# A minibinder for an Atribacterota 2-iminobutanoate/2-iminopropanoate deaminase

Target sequence: MDSIQVVVAGPKNVPYSGALYAGDFIYVSGQVPLDESKQVVGEDIETQTTFVLEKIETLLAKAGANLNHIVKTTVFLTDMKNFSKMNEAYGKKFKDIYPCRSCIEVGQLPAPVLIEIEAIAYFPKK

Starting binder: NEALREIFNFFKILVESKMEVSFAMLIALISDLKEAAEEEDDKEIKKELEKLSKKLRKEAKKLNYKDKKEARKLLKTFYKELKKIVKKE

Computed backbone of the complex, before any changes:
Amino acid sequence: MDSIQVVVAGPKNVPYSGALYAGDFIYVSGQVPLDESKQVVGEDIETQTTFVLEKIETLLAKAGANLNHIVKTTVFLTDMKNFSKMNEAYGKKFKDIYPCRSCIEVGQLPAPVLIEIEAIAYFPKK
Amino acid sequence: NEALREIFNFFKILVESKMEVSFAMLIALISDLKEAAEEEDDKEIKKELEKLSKKLRKEAKKLNYKDKKEARKLLKTFYKELKKIVKKE
Repeated sequence: MDSIQVVVAGPKNVPYSGALYAGDFIYVSGQVPLDESKQVVGEDIETQTTFVLEKIETLLAKAGANLNHIVKTTVFLTDMKNFSKMNEAYGKKFKDIYPCRSCIEVGQLPAPVLIEIEAIAYFPKK
Repeated sequence: NEALREIFNFFKILVESKMEVSFAMLIALISDLKEAAEEEDDKEIKKELEKLSKKLRKEAKKLNYKDKKEARKLLKTFYKELKKIVKKE
């Protein structure tokens, strides 16, 4: 029976992890386009989408994985009018197989951001 | 200091791999250095980690998001500085 392993801890004093390894999968908490000082990176959806996916890539790298291991994403948009431009930036980050995906419009995200993405990666250990 | 060991390993992975270095990776390293400084008991090492984190943030802000070669050069420079700090411990 495999145990749950913390790959990246969450922020201090909040009840979530940054990334967890369980079974053959890495579960990545939703990422928003905020830098280390909680400032928004990029004013447009293309820049914010790219930065969020690069944050997910960074978390996966700590487990030895990369974006090509992602099998599922969930994309939260504050405005579905951004769907096409989000798709364009998103698509550039995946090469061979696109992850399964849900994309939904939400009423609000934390901070004045346009997007949040969570991910699940398939990365068997041996 | 567990956090320092984890950061050093992450820097090493990025330097030794052929991965493109993104702005997000630099931002994560800045945050990790700040966290390691917060956990460090040795006052001199703590100050060095804080200084390194602030320095990396300043240099990273000068970079263009698409400037991958400059990001990798910055990563290598800061890895060398981190090695010096780890040697003191």

All structures and binding changes here were predicted by computation, not observed in experiments.

## The contacts along the target's F51–K62 helix

The first mutant combined F10E and A24L, and its predicted effect on binding was strongly negative. Binder F10 had rested against target T58 and K62, while A24, in binder helix 2, sat against target F51, E54 and K55. No reliable binding pose emerged. Leucine may have crowded that spot, or glutamate may have replaced useful nonpolar surface with charge.

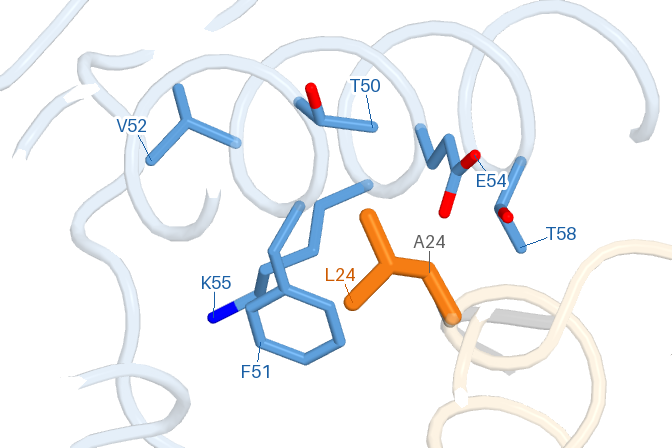
A24L laid onto the earlier pose near target F51, E54, K55 and T58, with the old side chain gray, the new one orange and target residues blue. Throughout, dashed lines are the polar contacts of just the one model drawn; a bond that most other predictions lack is treated as absent in the text.

The A24M/R57I mutant came out as a far weaker binder in the model, again without a dependable pose. Methionine needed more room than alanine, and isoleucine could not reproduce the salt bridge to target E36 or the hydrogen bond to target S37 made by R57, in binder helix 3. The two effects could not be separated.

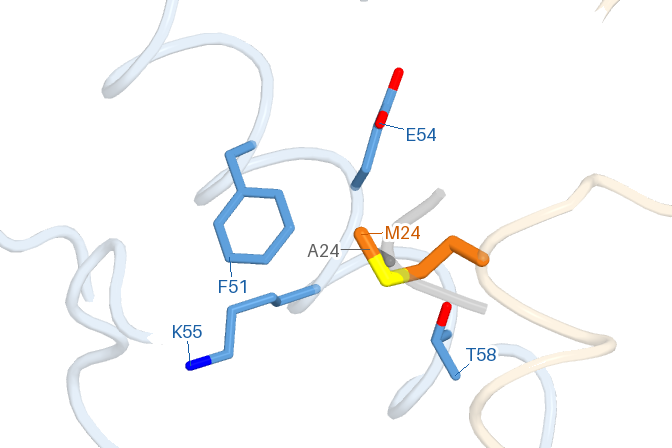
A24M beside target F51, E54, K55 and T58.

Applied together, A24Y, E38D and R57Y were predicted to be highly detrimental. Besides putting rings at binder positions 24 and 57, these swaps shortened the acid that had paired with target K12. The complex was too uncertain to read, though crowding at 24 was again plausible.

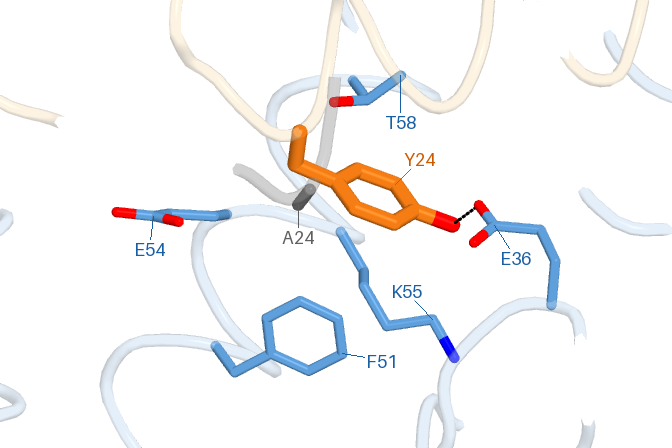
A24Y with target E36, F51, E54, K55 and T58.

F10M, S22A and K34R were jointly computed to be sharply affinity-reducing. Binder S22, in the loop before helix 2, had leaned on target E54, whereas K34 only grazed target E36. No trustworthy pose remained; losing the ring at 10 or the hydroxyl at 22 may have mattered.

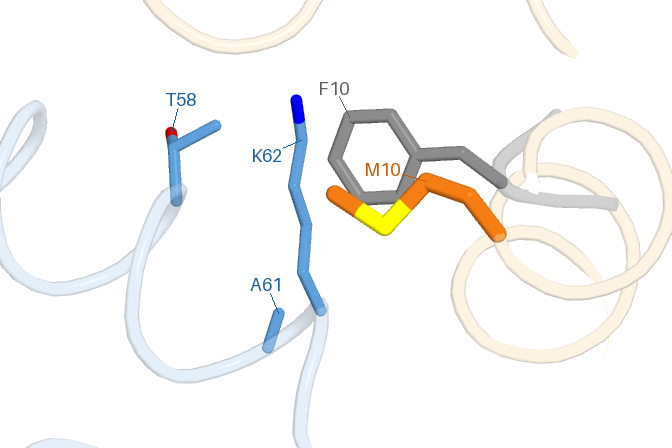
F10M next to target T58, A61 and K62.

The F10M/S22P mutant would presumably bind much more weakly than the working design, still the starting sequence. It too could not be placed reliably. Flexible methionine might cover target T58 and K62 less well than phenylalanine, but both F10M mutants also removed the binder's serine, so the cause stayed open.

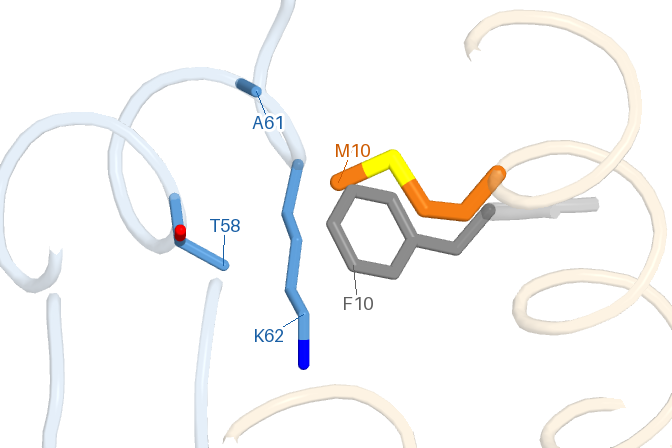
F10M and target T58, A61 and K62.

With D32H and R57W, the binder was expected to bind far less tightly. These swaps removed the charges behind two salt bridges, binder D32 to target K62 and binder R57 to target E36. No convincing pose showed which change counted more.

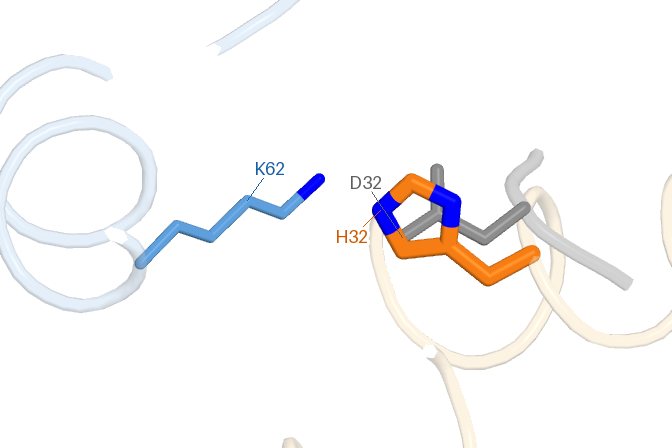
D32H beside target K62.

The modelled effect of A24Q with M25T was heavily negative, and the pose was unresolved. Binder M25 had lain across target E57 and T58. Threonine offered less reach and suits helices less well, while glutamine again enlarged position 24.

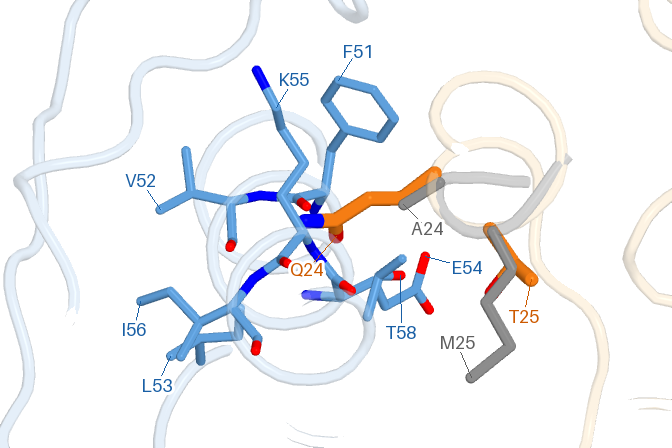
A24Q and M25T laid onto the earlier pose, near target F51, E54, K55 and T58.

For S22N with A24I, the prediction was much poorer binding and no settled pose. Both binder positions had touched target E54, and both grew. The pattern suggested that this end of helix 2 needed small residues to approach the target helix.

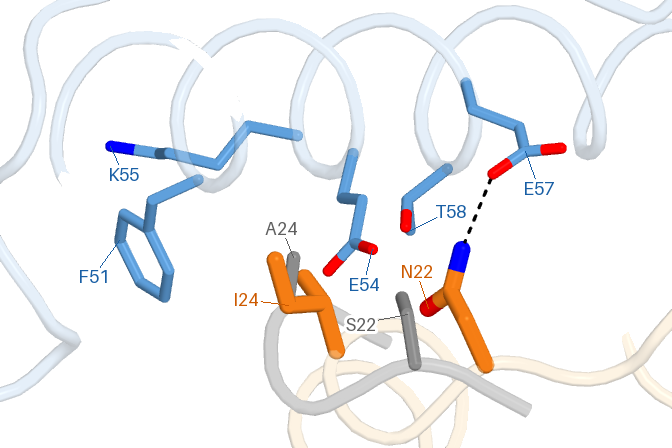
A24I and S22N with target F51, E54, K55, E57 and T58.

## Binder helix 2 between the target's D35 loop and helix

F23R and R57S together were predicted to benefit binding. Binder F23 had touched only target F51; arginine kept that contact, reached target V41 and formed a salt bridge with target D35. Its long stem and charged tip seemed suited to this partly nonpolar, partly acidic patch. The backbone of binder M25 also gained a hydrogen bond to target T58. Binder S57 made no lasting contact, so the old bridge to target E36 was dispensable here. This mutant became the working design.

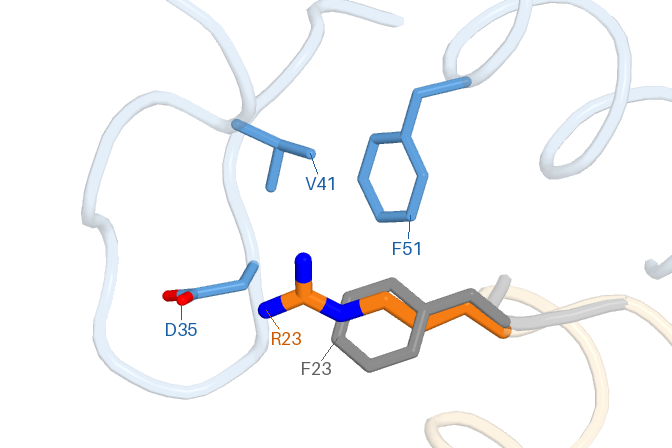
F23R with target D35, V41 and F51.

The computed verdict on M25Q, A28G and D32F was a steep loss of affinity. Glutamine made binder position 25 polar, glycine may have loosened helix 2 where A28 skimmed target T58, and phenylalanine could not form a salt bridge with target K62. Without a credible pose, none could be singled out.

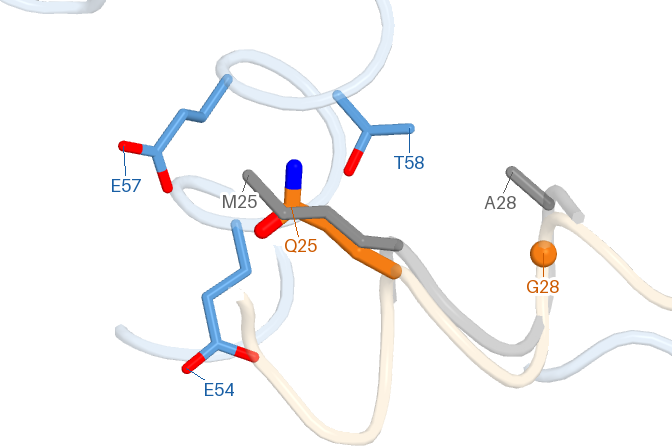
M25Q and A28G laid onto the earlier pose, near target E54, E57 and T58.

The S22G/R23T/M25F mutant would presumably bind far more weakly than the working design. Threonine lacked the length and charge for binder R23's bridge to target D35, glycine removed the side chain touching target E54, and a rigid ring replaced the methionine over target E57 and T58. Its placement was unreliable.

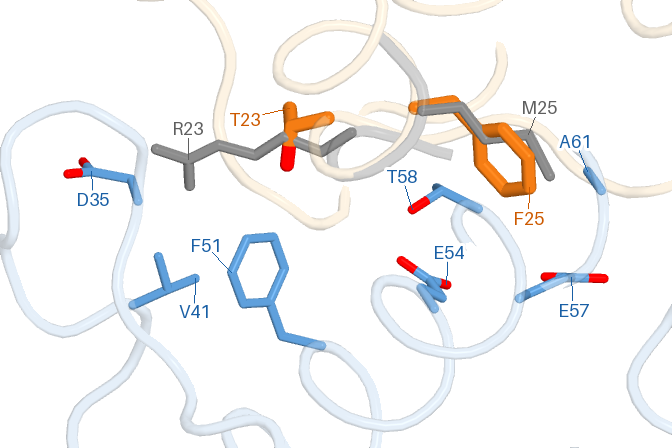
M25F and R23T among target D35, V41, F51, E54, E57, T58 and A61.

With R23H and A24Q, binding was expected to be much looser. This time the contacts could be read: binder H23 had no stable partner, and Q24 touched target F51 but no longer E54 or K55. Binder S22 also left target E54, M19 left E57, and M25 lost its backbone hydrogen bond to T58. This fitted a larger residue at 24 pushing the helices apart, compounded by the missing arginine.

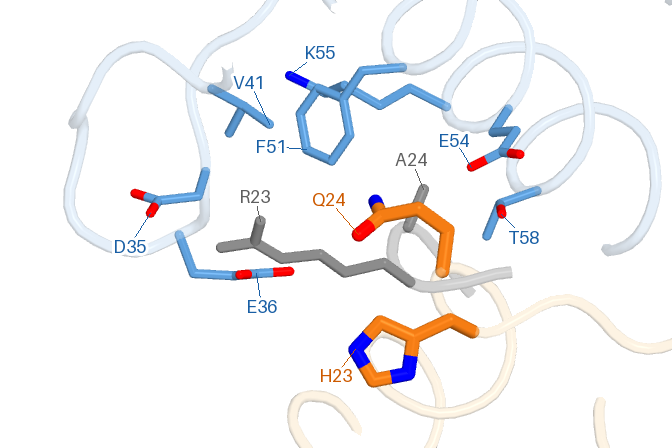
A24Q and R23H with target D35, E36, V41, F51, E54, K55 and T58.

The predicted effect of I13V, M25S and A28Y was strongly negative, with no clear pose. Binder I13, in helix 1, had only brushed target A61 and K62. Serine gave up most of methionine's packing surface, and tyrosine introduced a hydroxyl-bearing ring near target T58. The outcome could not be pinned on any one swap.

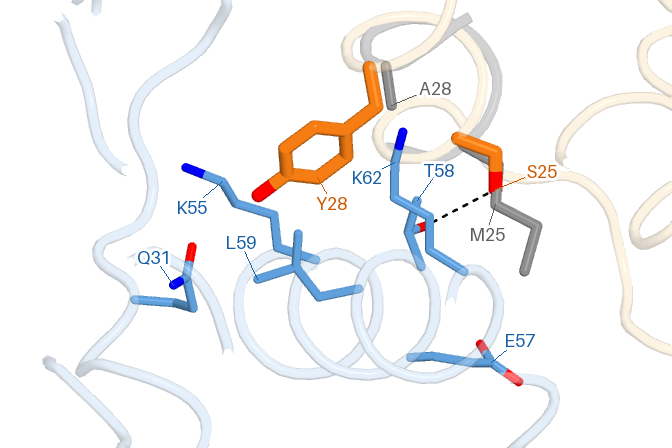
A28Y and M25S near target K55, E57, T58, L59 and K62.

The R23E/D32E mutant bound less well in the model. Binder E32 preserved the salt bridge to target K62. Binder E23 still touched target F51 but lost D35 and V41, and binder M25 stopped packing against target E57 and T58. Placing an acid near target D35 was the likelier cause.

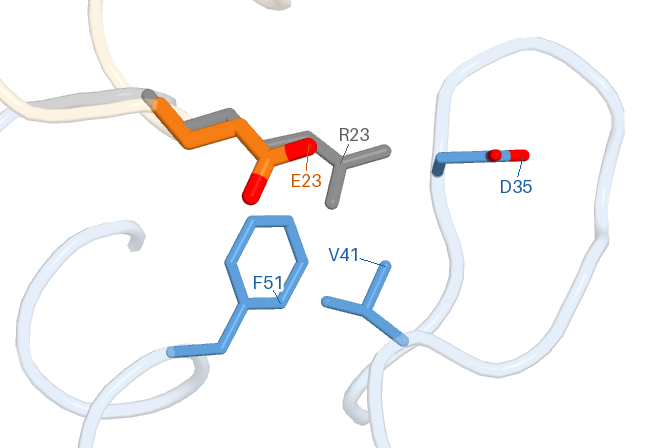
R23E with target D35, V41 and F51.

## The target's helix face from T47 to L59

Applied to the working design, I27V, A28F and Y65I were predicted to be beneficial, and the binder shifted on the target. Where binder A28 had skimmed target T58, phenylalanine packed against K55, T58 and L59. Binder V27 traded target F51 for D35 while keeping E36. In a binder loop, I65 met target T47, T50 and F51, where Y65 by then had no persistent contact.

Added nonpolar packing probably outweighed the costs: binder M25 lost target E57 and its backbone hydrogen bond, and binder E20 approached the like-charged target E54. Binder R23 also gained a bridge to target E36. The contrast with A28Y could have reflected the hydroxyl or the accompanying swaps. All three swaps were carried forward.

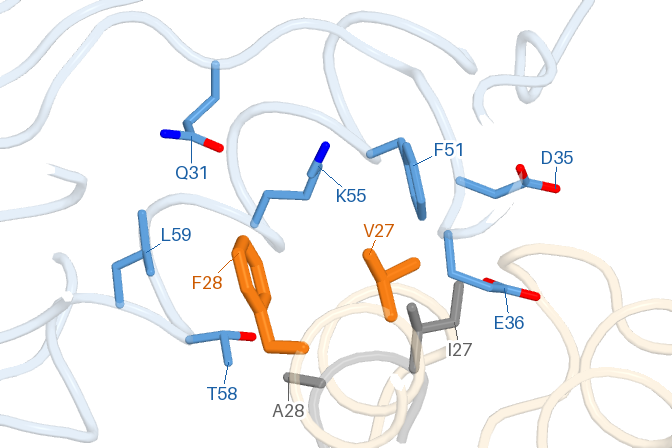
I27V and A28F with target D35, E36, F51, K55, T58 and L59.

I30V with K68Y was computed to be affinity-enhancing. Binder V30 touched target E36, as isoleucine had. In binder helix 4, Y68 replaced lysine's salt bridge to target E54 with a hydrogen bond and packing on that same residue. Binder E20 no longer sat near E54, M25 regained target E57, and R23 contacted target V41 while losing E36 and F51. The ring's packing and the relieved repulsion may both have helped, and both swaps were kept.

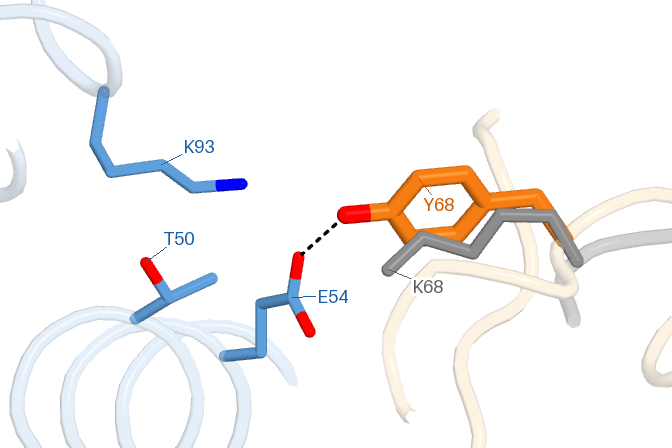
K68Y with target T50, E54 and K93.

## The whole interface

That mutant was the best overall, with a confidently modelled interface and far stronger predicted binding than the start. It carried F23R, I27V, A28F, I30V, R57S, Y65I and K68Y. In its model, binder S57 and K61 also hydrogen-bonded to target E36 and S37, respectively.

Final binder: NEALREIFNFFKILVESKMEVSRAMLVFLVSDLKEAAEEEDDKEIKKELEKLSKKLSKEAKKLNIKDYKEARKLLKTFYKELKKIVKKE

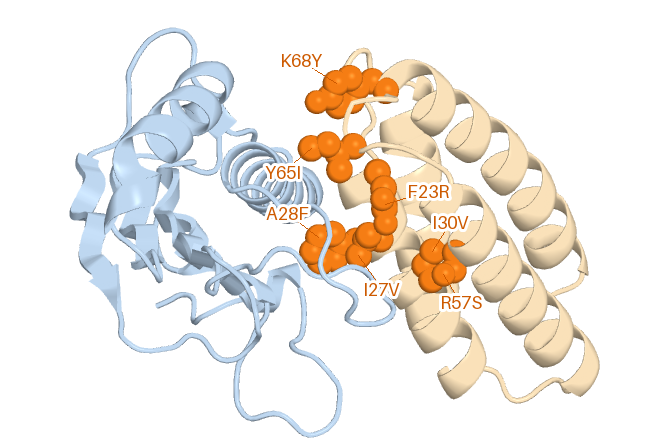
The final complex, with the target pale blue, the binder pale orange and side chains that differ from the start as orange spheres.

Since every mutant combined swaps, single-position preferences remained inferences. Along the target helix, the predictions favored nonpolar binder side chains: F10 against T58, A61 and K62, M25 over E57 and T58, F28 against K55, T58 and L59, and I65 on T47, T50 and F51. Around target E54, they favored small residues at binder 22 and 24, and a tyrosine at 68 that both packed and hydrogen-bonded. Salt bridges flanked this packing, from binder R23 to target D35 and from an acid at binder 32 to target K62, while valines at 27 and 30 sufficed against target E36.

The predictions argued against enlarging binder A24, replacing F10, S22 or M25, removing the negative charge at 32, or giving position 23 a short or acidic side chain.